# Design review of a minibinder against ribosomal protein bL25

The target was the large ribosomal subunit protein bL25 (an L25 domain-containing protein) from Actinomycetota, or possibly one domain of it.

Target sequence: MEERTLAAAKGRSTGSRESRRLVRAGRVPAIVYGGGEESVLLTVDSQEFERFMRTTPPGERVVSLRFDDGTAMTVTTHQVDRHPFRDYVRHVDFLRTSVS

Starting binder sequence: DEDEDEDFAVLALRIIARRIIRARSDGGASEEEIQDYARALKEILREIIQDPDLDKRERRIIKSIARELLPVLPDNPEIAEALREILSQ

Folding the sequences together gives this model.
Amino acid sequence: MEERTLAAAKGRSTGSRESRRLVRAGRVPAIVYGGGEESVLLTVDSQEFERFMRTTPPGERVVSLRFDDGTAMTVTTHQVDRHPFRDYVRHVDFLRTSVS
Amino acid sequence: DEDEDEDFAVLALRIIARRIIRARSDGGASEEEIQDYARALKEILREIIQDPDLDKRERRIIKSIARELLPVLPDNPEIAEALREILSQ
């Protein structure tokens, strides 16, 4: 069984200039919620996320988010918000799954 | 160009606020979903309150969103208090 993984970084934005820098560096802001637990704010790599979306069958996009501290979370891609005029993902909602 | 300069926390606030407002108006969301959105909103509001780098335009956007959210929030006194704190600034 092959586990799909996606590197993620916990963190927060610190102003519009930093956000623009992160977008140019290919980071996408995301949030994890669900499972009755506290939410986690994070970023993922845009190219890595797009590849995951392109290679994962529609309808079930389960992925293991792996963080710098060695922890991981199993989630599904719940909603994806794309820029209305550019070809990039602006924000991702991940939903915690209890199946791992 | 400048429309793409939003702070990540402000962007997240706009998106989650939209989800809450739609969930309340459409009536199709479960209570679990509403509570998930509320937990996400709480974390986003914490980051916004602590963010020293928000500019005047971003603060105006945050206040506008807070005004829209306050009447439609689930019963969550922590979130209501955070929104009122933002509006009092």

All structures and mutation effects described here were computed, and none was measured in an experiment.

## 1. Leucine in place of Asp7 and Glu47

Predicted binding was weaker with leucine at both binder positions than in the starting design, the first baseline. Asp7, in the N-terminal loop, had hydrogen-bonded to the backbone of target Gly15, while Glu47, on helix 2, had formed a salt bridge with target Arg12. Leucine could provide neither interaction, but the mutant could not be placed reliably, and the cause stayed unresolved.

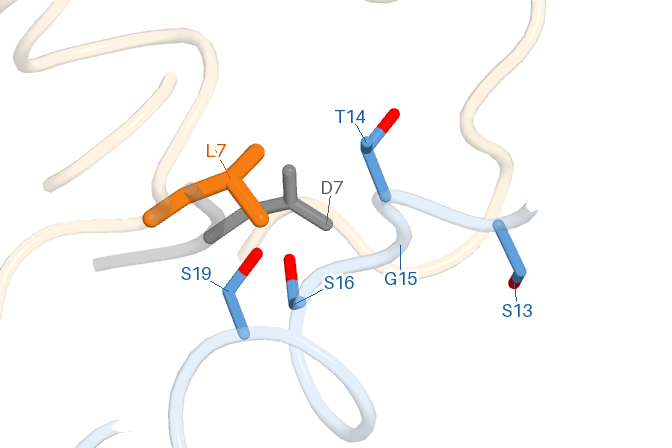
Leucine (orange, new) in place of Asp7 (gray, old), with target residues including Gly15 and Ser19 in blue. The close-ups each come from a single predicted structure, whose polar contacts are dashed; only those that persist from model to model count as bonds in the text.

## 2. Glutamine in place of Arg19, aspartate in place of Glu43

This pair had a negative predicted effect. Arg19, on binder helix 1, had formed salt bridges with target Asp81 and Asp93 and a hydrogen bond with target Gln79; Glu43 had rested against target Leu41. No dependable complex emerged. Removing the positive charge from that acidic patch was a plausible cause, though it was not tested alone.

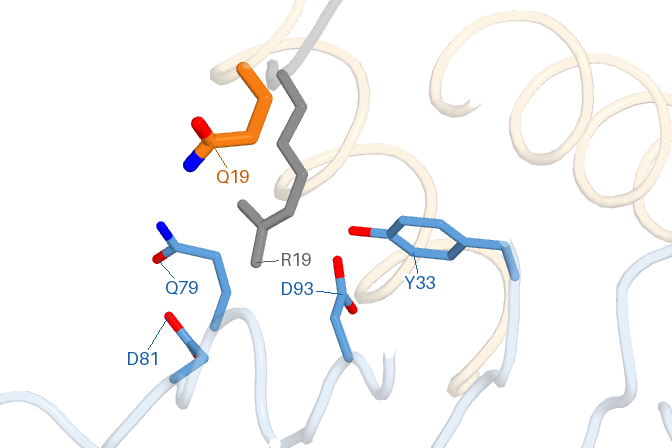
Glutamine in place of Arg19, with target Gln79, Asp81 and Asp93.

## 3. Alanine in place of Ile16, lysine in place of Arg19

Predicted binding became far weaker, and the binder's placement was uncertain. Lysine retained the charge of Arg19, so target Asp81 and Asp93 may also have needed arginine's reach and broad hydrogen-bonding group. Ile16 had only grazed target Tyr33 and Asp93, but shortening it could have contributed too.

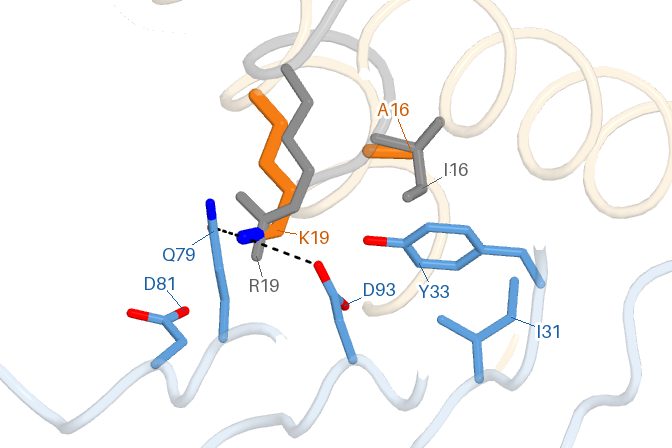
Lysine in place of Arg19 and alanine in place of Ile16, with target Tyr33, Asp81 and Asp93.

## 4. Glycine in place of Glu4, glutamine in place of Arg14

The predicted effect was neutral, and the baseline stood. Gly4 gave up the glutamate's hydrogen bond to target His83, while Gln14 removed a positive charge from beside target Arg90. Binder Phe8 also gained contact with target Arg12. These changes may have offset one another, or each may have mattered little.

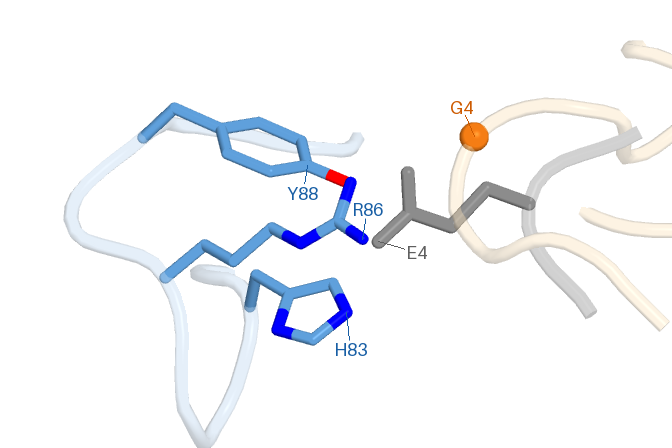
Glycine in place of Glu4, with target His83, Arg86 and Tyr88.

## 5. Asparagine in place of Ala40, leucine in place of Glu58

These mutations had a strongly negative predicted effect. Ala40 had sat against target Tyr33, its backbone hydrogen-bonded to target Ser39, whereas Glu58 had scarcely reached target Ser16. A larger, polar residue at position 40 may have crowded a close fit, although there was no trustworthy model of the complex to confirm this.

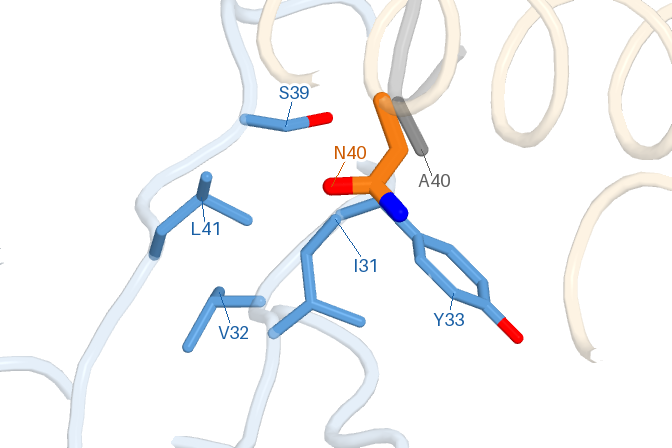
Asparagine in place of Ala40, overlaid on the baseline pose, with target Ile31, Tyr33 and Ser39.

## 6. Glutamine in place of Glu6, proline in place of Glu32

Predicted binding stayed about the same, so neither mutation was kept. The backbone hydrogen bond from Glu6 to target Ser19 gave way to slight contact with target Ser16 and Ser19, suggesting that it was dispensable. Binder position 32 had no persistent target contact before or after.

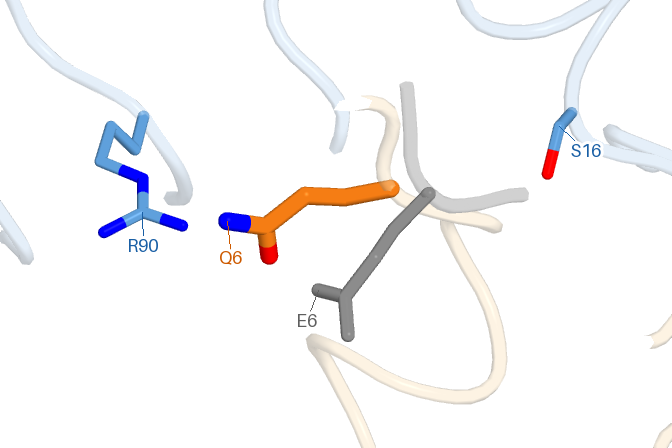
Glutamine in place of Glu6, with target Ser16 and Arg90.

## 7. Glutamate in place of Ala9, arginine in place of Glu32

This mutant roughly matched the baseline in predicted binding and was set aside. Unlike alanine, Glu9 brushed target Arg12 and Ser13, but it formed no salt bridge, and binder Arg32 stayed off the interface. Binder Ala40 lost its packing against target Tyr33, perhaps balanced by binder Arg14 separating from the like-charged target Arg90.

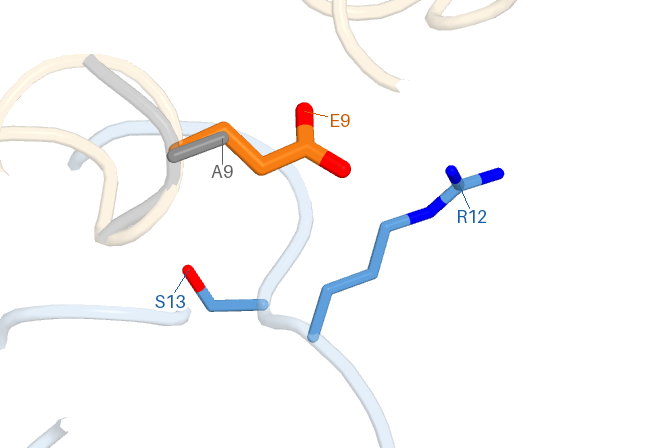
Glutamate in place of Ala9, with target Arg12 and Ser13.

## 8. Aspartate in place of Glu47

This single mutation made predicted binding weaker and left the binding mode unclear. Glu47 had paired with target Arg12 while lying against target Leu41. Aspartate carried the same charge on a chain one methylene shorter, which suggested that reach or nonpolar packing mattered here.

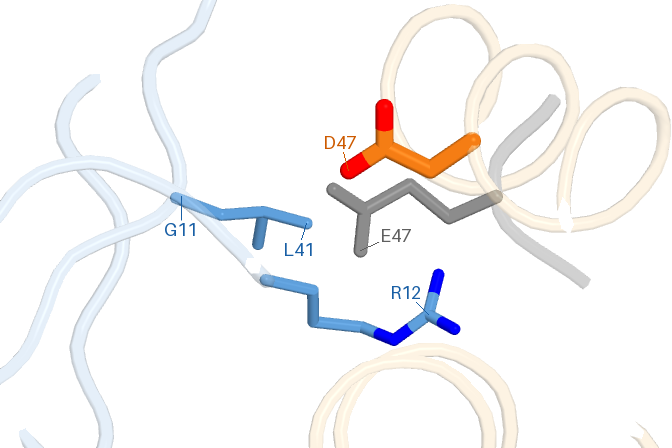
Aspartate in place of Glu47, with target Arg12 and Leu41.

## 9. Aspartate in place of Glu2, lysine in place of Glu47

Predicted binding was stronger, and both mutations entered the baseline. Lys47 still lay against target Leu41, but the salt bridge to target Arg12 became a close approach of positive charges. Binder position 2 merely traded a faint contact with target Arg20 for one with target Arg86. The contacts did not explain the gain, though the original salt bridge was evidently not essential.

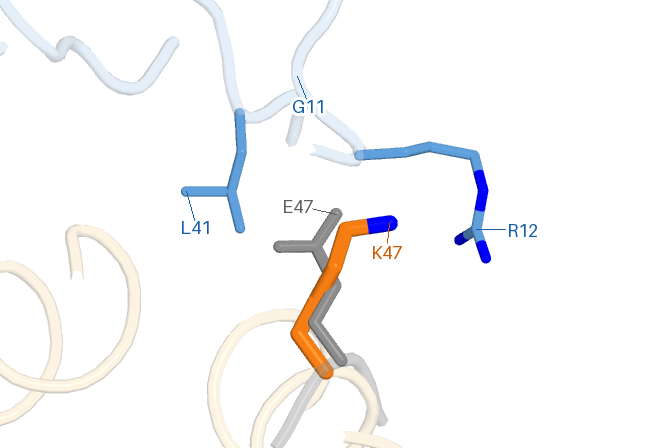
Lysine in place of Glu47, with target Arg12 and Leu41.

## 10. Threonine in place of Leu11

The predicted effect was negative. Leu11, on binder helix 1, had leaned on target Arg90 and His91, and threonine kept only the His91 contact. The smaller, more polar side chain probably covered this surface less well. Binder Lys47 also moved away from target Arg12, without rescuing the mutant.

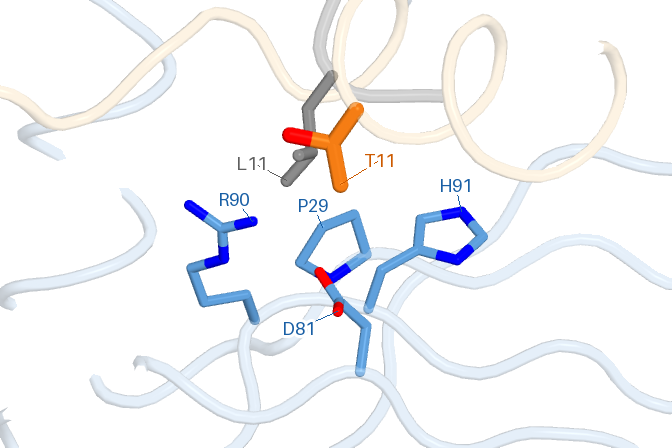
Threonine in place of Leu11, with target Pro29, Arg90 and His91.

## 11. Glycine in place of Arg39

Glycine gave stronger predicted binding and was carried forward. Arg39 had pressed against target Gly36, whereas Gly39 made a backbone hydrogen bond to target Ser39. Binder Lys47 also no longer sat close to target Arg12. Although glycine generally destabilizes helices, removing the long side chain may have let helix 2 settle better against the target.

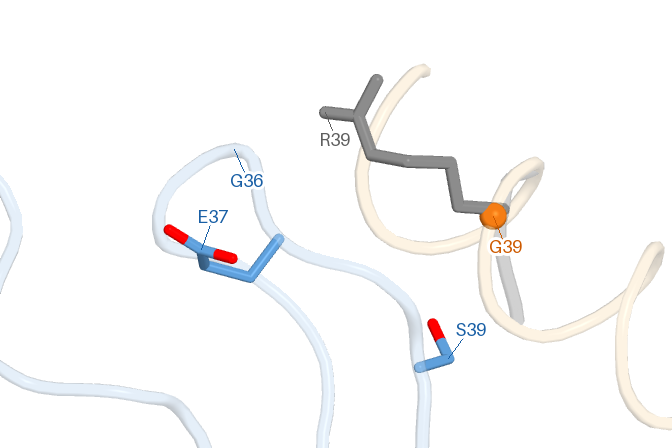
Glycine in place of Arg39, with target Gly36, Glu37 and Ser39.

## 12. Asparagine in place of Phe8, aspartate in place of Glu43

Together these had a positive predicted effect, and the mutant became the baseline. Phe8 had covered a largely nonpolar patch including target Leu22, Val23 and Pro29; Asn8 instead hydrogen-bonded to the backbone of target Leu42. Asp43 left target Leu41 and hydrogen-bonded to the side chain and backbone of target Ser39, despite the nearby negative charge of target Glu38.

Binder Leu11 and Ile16 gained packing against target Pro29 and Tyr33, respectively. Binder Gly39 and Ala40 lost their backbone bonds to target Ser39, and binder Asp7 came off target Gly15. Aspartate at position 43 had also appeared in mutant 2, so its value may have depended on the accompanying residues; neither mutation could be credited alone.

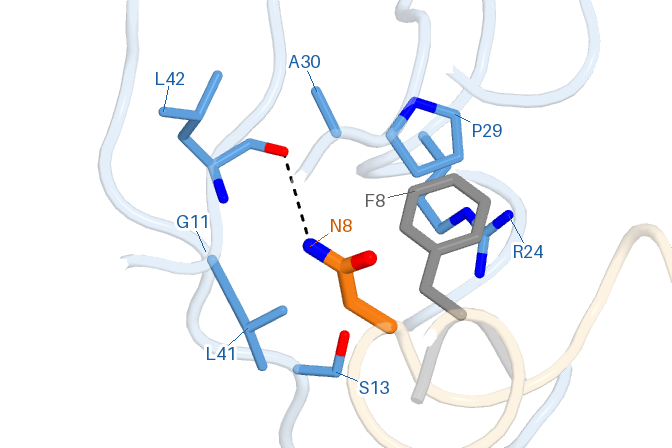
Asparagine in place of Phe8, with target Ser13, Pro29 and Leu42.

## 13. Alanine in place of Leu41

Predicted binding was weaker, although neither side chain at binder position 41 steadily touched the target. Binder Asn8 and Tyr37 lost their hydrogen bonds to target Leu42 and Gln79, respectively, while binder Asp7 and Asp51 gained contacts with target Thr14. The leucine may have supported the binder's own fold and so positioned its interface residues.

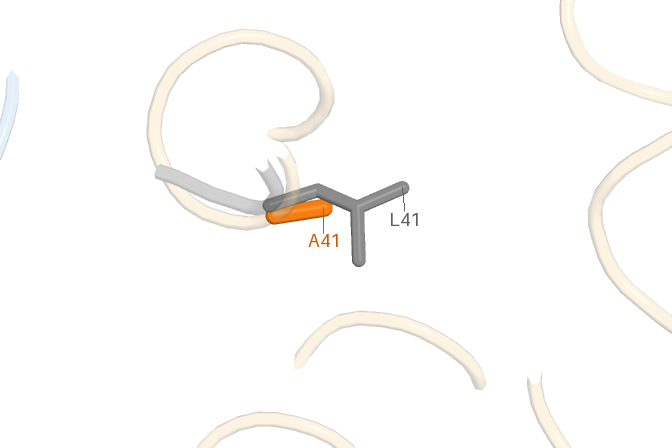
Alanine in place of binder Leu41, with no target residue near enough to be drawn.

## 14. Alanine in place of Asp3, leucine in place of Glu4

Removing these acidic side chains had a negative predicted effect. Ala3 lost the salt bridge that Asp3 had made with target Arg90. Binder position 4 remained marginal, skimming target Tyr88 instead of Arg24. The salt bridge was the likelier explanation, especially as replacing Glu4 had been tolerated in mutant 4.

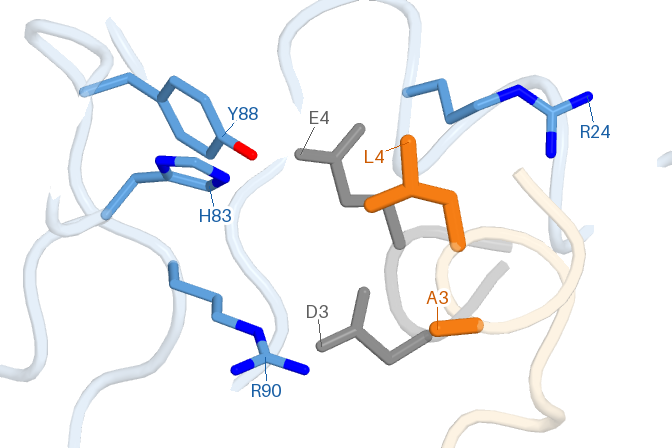
Alanine in place of Asp3 and leucine in place of Glu4, with target Arg24, Tyr88 and Arg90.

## 15. Asparagine in place of Asp7, alanine in place of Gly39

The mutant showed weaker predicted binding. Asp7 had lightly contacted target Ser13, Arg20 and Arg24, while Asn7 grazed target Gly15, Ser16 and Ser19. Binder position 39 only skimmed target Ser39 in either form. Such slight contacts offered no firm explanation, though lost attraction to the arginines or added bulk on helix 2 was possible.

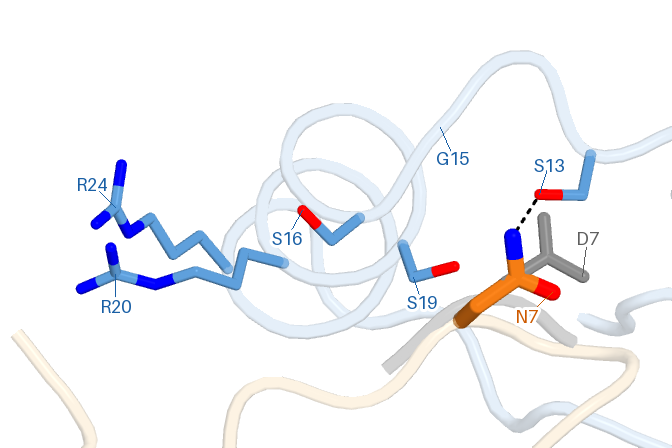
Asparagine in place of Asp7, with target Ser13, Ser19, Arg20 and Arg24.

## 16. Tyrosine in place of Asp7, serine in place of Arg19

Predicted binding was much weaker, and the binder shifted on the target. Tyr7 lay against target Ser19, Val23, Pro29 and Arg90, while binder Leu11 lost target Pro29 and binder Asn8 lost target Leu42. Binder Glu58 picked up target Ser16. The new serine kept a hydrogen bond to target Gln79 but lacked the salt bridges to target Asp81 and Asp93. The added aromatic packing apparently could not compensate, and may itself have displaced the binder.

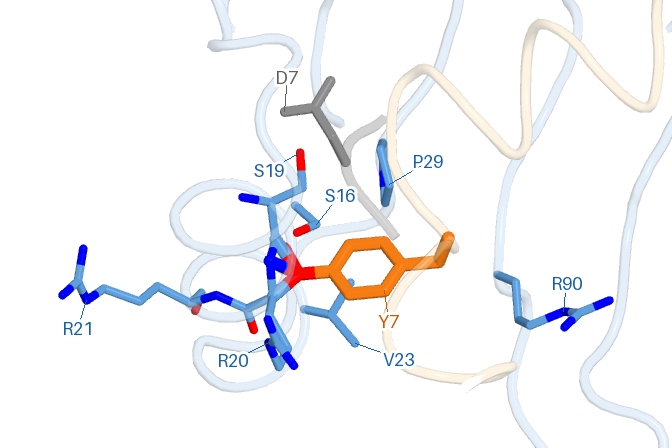
Tyrosine in place of Asp7, with the baseline overlaid on the new pose beside target Ser19, Val23, Pro29 and Arg90.

## 17. Tryptophan in place of Asp36, glutamate in place of Leu87

The predicted effect was positive, and both mutations were kept. Asp36 had touched target Tyr33 and Gly34; Trp36 spanned target Tyr33, His78 and Leu95, a surface suited to a broad aromatic ring. Binder Asp3 gained a backbone hydrogen bond to target Arg24, and binder Asp5 engaged target Arg20 and Arg21. Binder Asn8 and Ile16 lost their contacts with target Leu42 and Tyr33. Binder position 87 stayed off the interface, making tryptophan the likelier contributor, although no mutant isolated it.

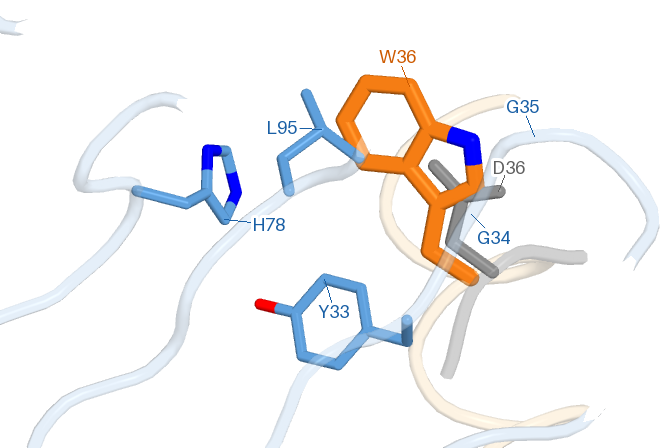
Tryptophan in place of Asp36, with target Tyr33, His78 and Leu95.

## The final design and what the predictions favored

Mutant 17 was the best overall, with far stronger predicted binding than the starting design. It carried the new residues Asp2, Asn8, Trp36, Gly39, Asp43, Lys47 and Glu87.

Final binder sequence: DDDEDEDNAVLALRIIARRIIRARSDGGASEEEIQWYAGALKDILRKIIQDPDLDKRERRIIKSIARELLPVLPDNPEIAEALREIESQ

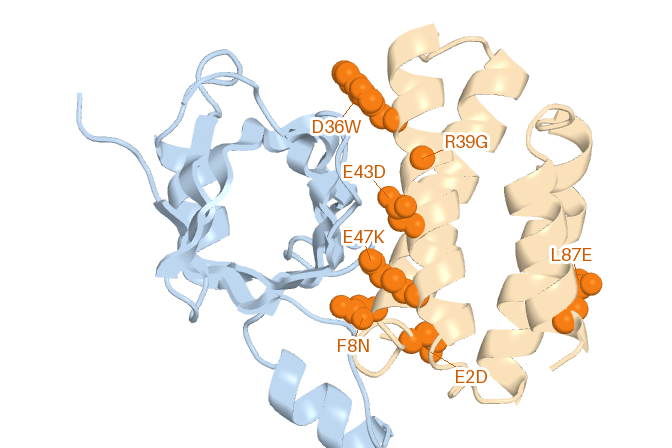
The final complex, with the target in pale blue, the binder in pale orange and the side chains that differed from the start as orange spheres.

On binder helix 1, the predictions favored arginine at position 19, facing target Asp81 and Asp93. Every mutant lacking it had weaker predicted binding, though each carried another mutation. Nearby, nonpolar Leu11 and Ile15 covered the surface around target His91.

On helix 2, they favored a large aromatic residue at position 36, which joined binder Tyr37 against target Tyr33 and His78, followed by small residues at 39 and 40. Binder Asp43 supplied hydrogen bonds to target Ser39, and binder Ile44 covered target Ile31. Position 47 appeared to need a long side chain: the final lysine lay along target Leu41 and reached target Glu38 to form a salt bridge.

In the N-terminal loop, the models favored acidic residues facing the target's arginines, notably Asp3 with Arg90, Asp5 with Arg17 and Arg21, and Asp7 with Arg12. Binder position 8 accepted a polar residue, its asparagine finally hydrogen-bonding to target Gly11 and Ser13.

The predictions argued most directly against shrinking binder Leu11, trimming binder Leu41 despite its lack of steady target contact, and putting aspartate at position 47. Paired mutations also cautioned against replacing binder Arg19, enlarging binder Ala40, or removing the negative charge at binder positions 3 and 7.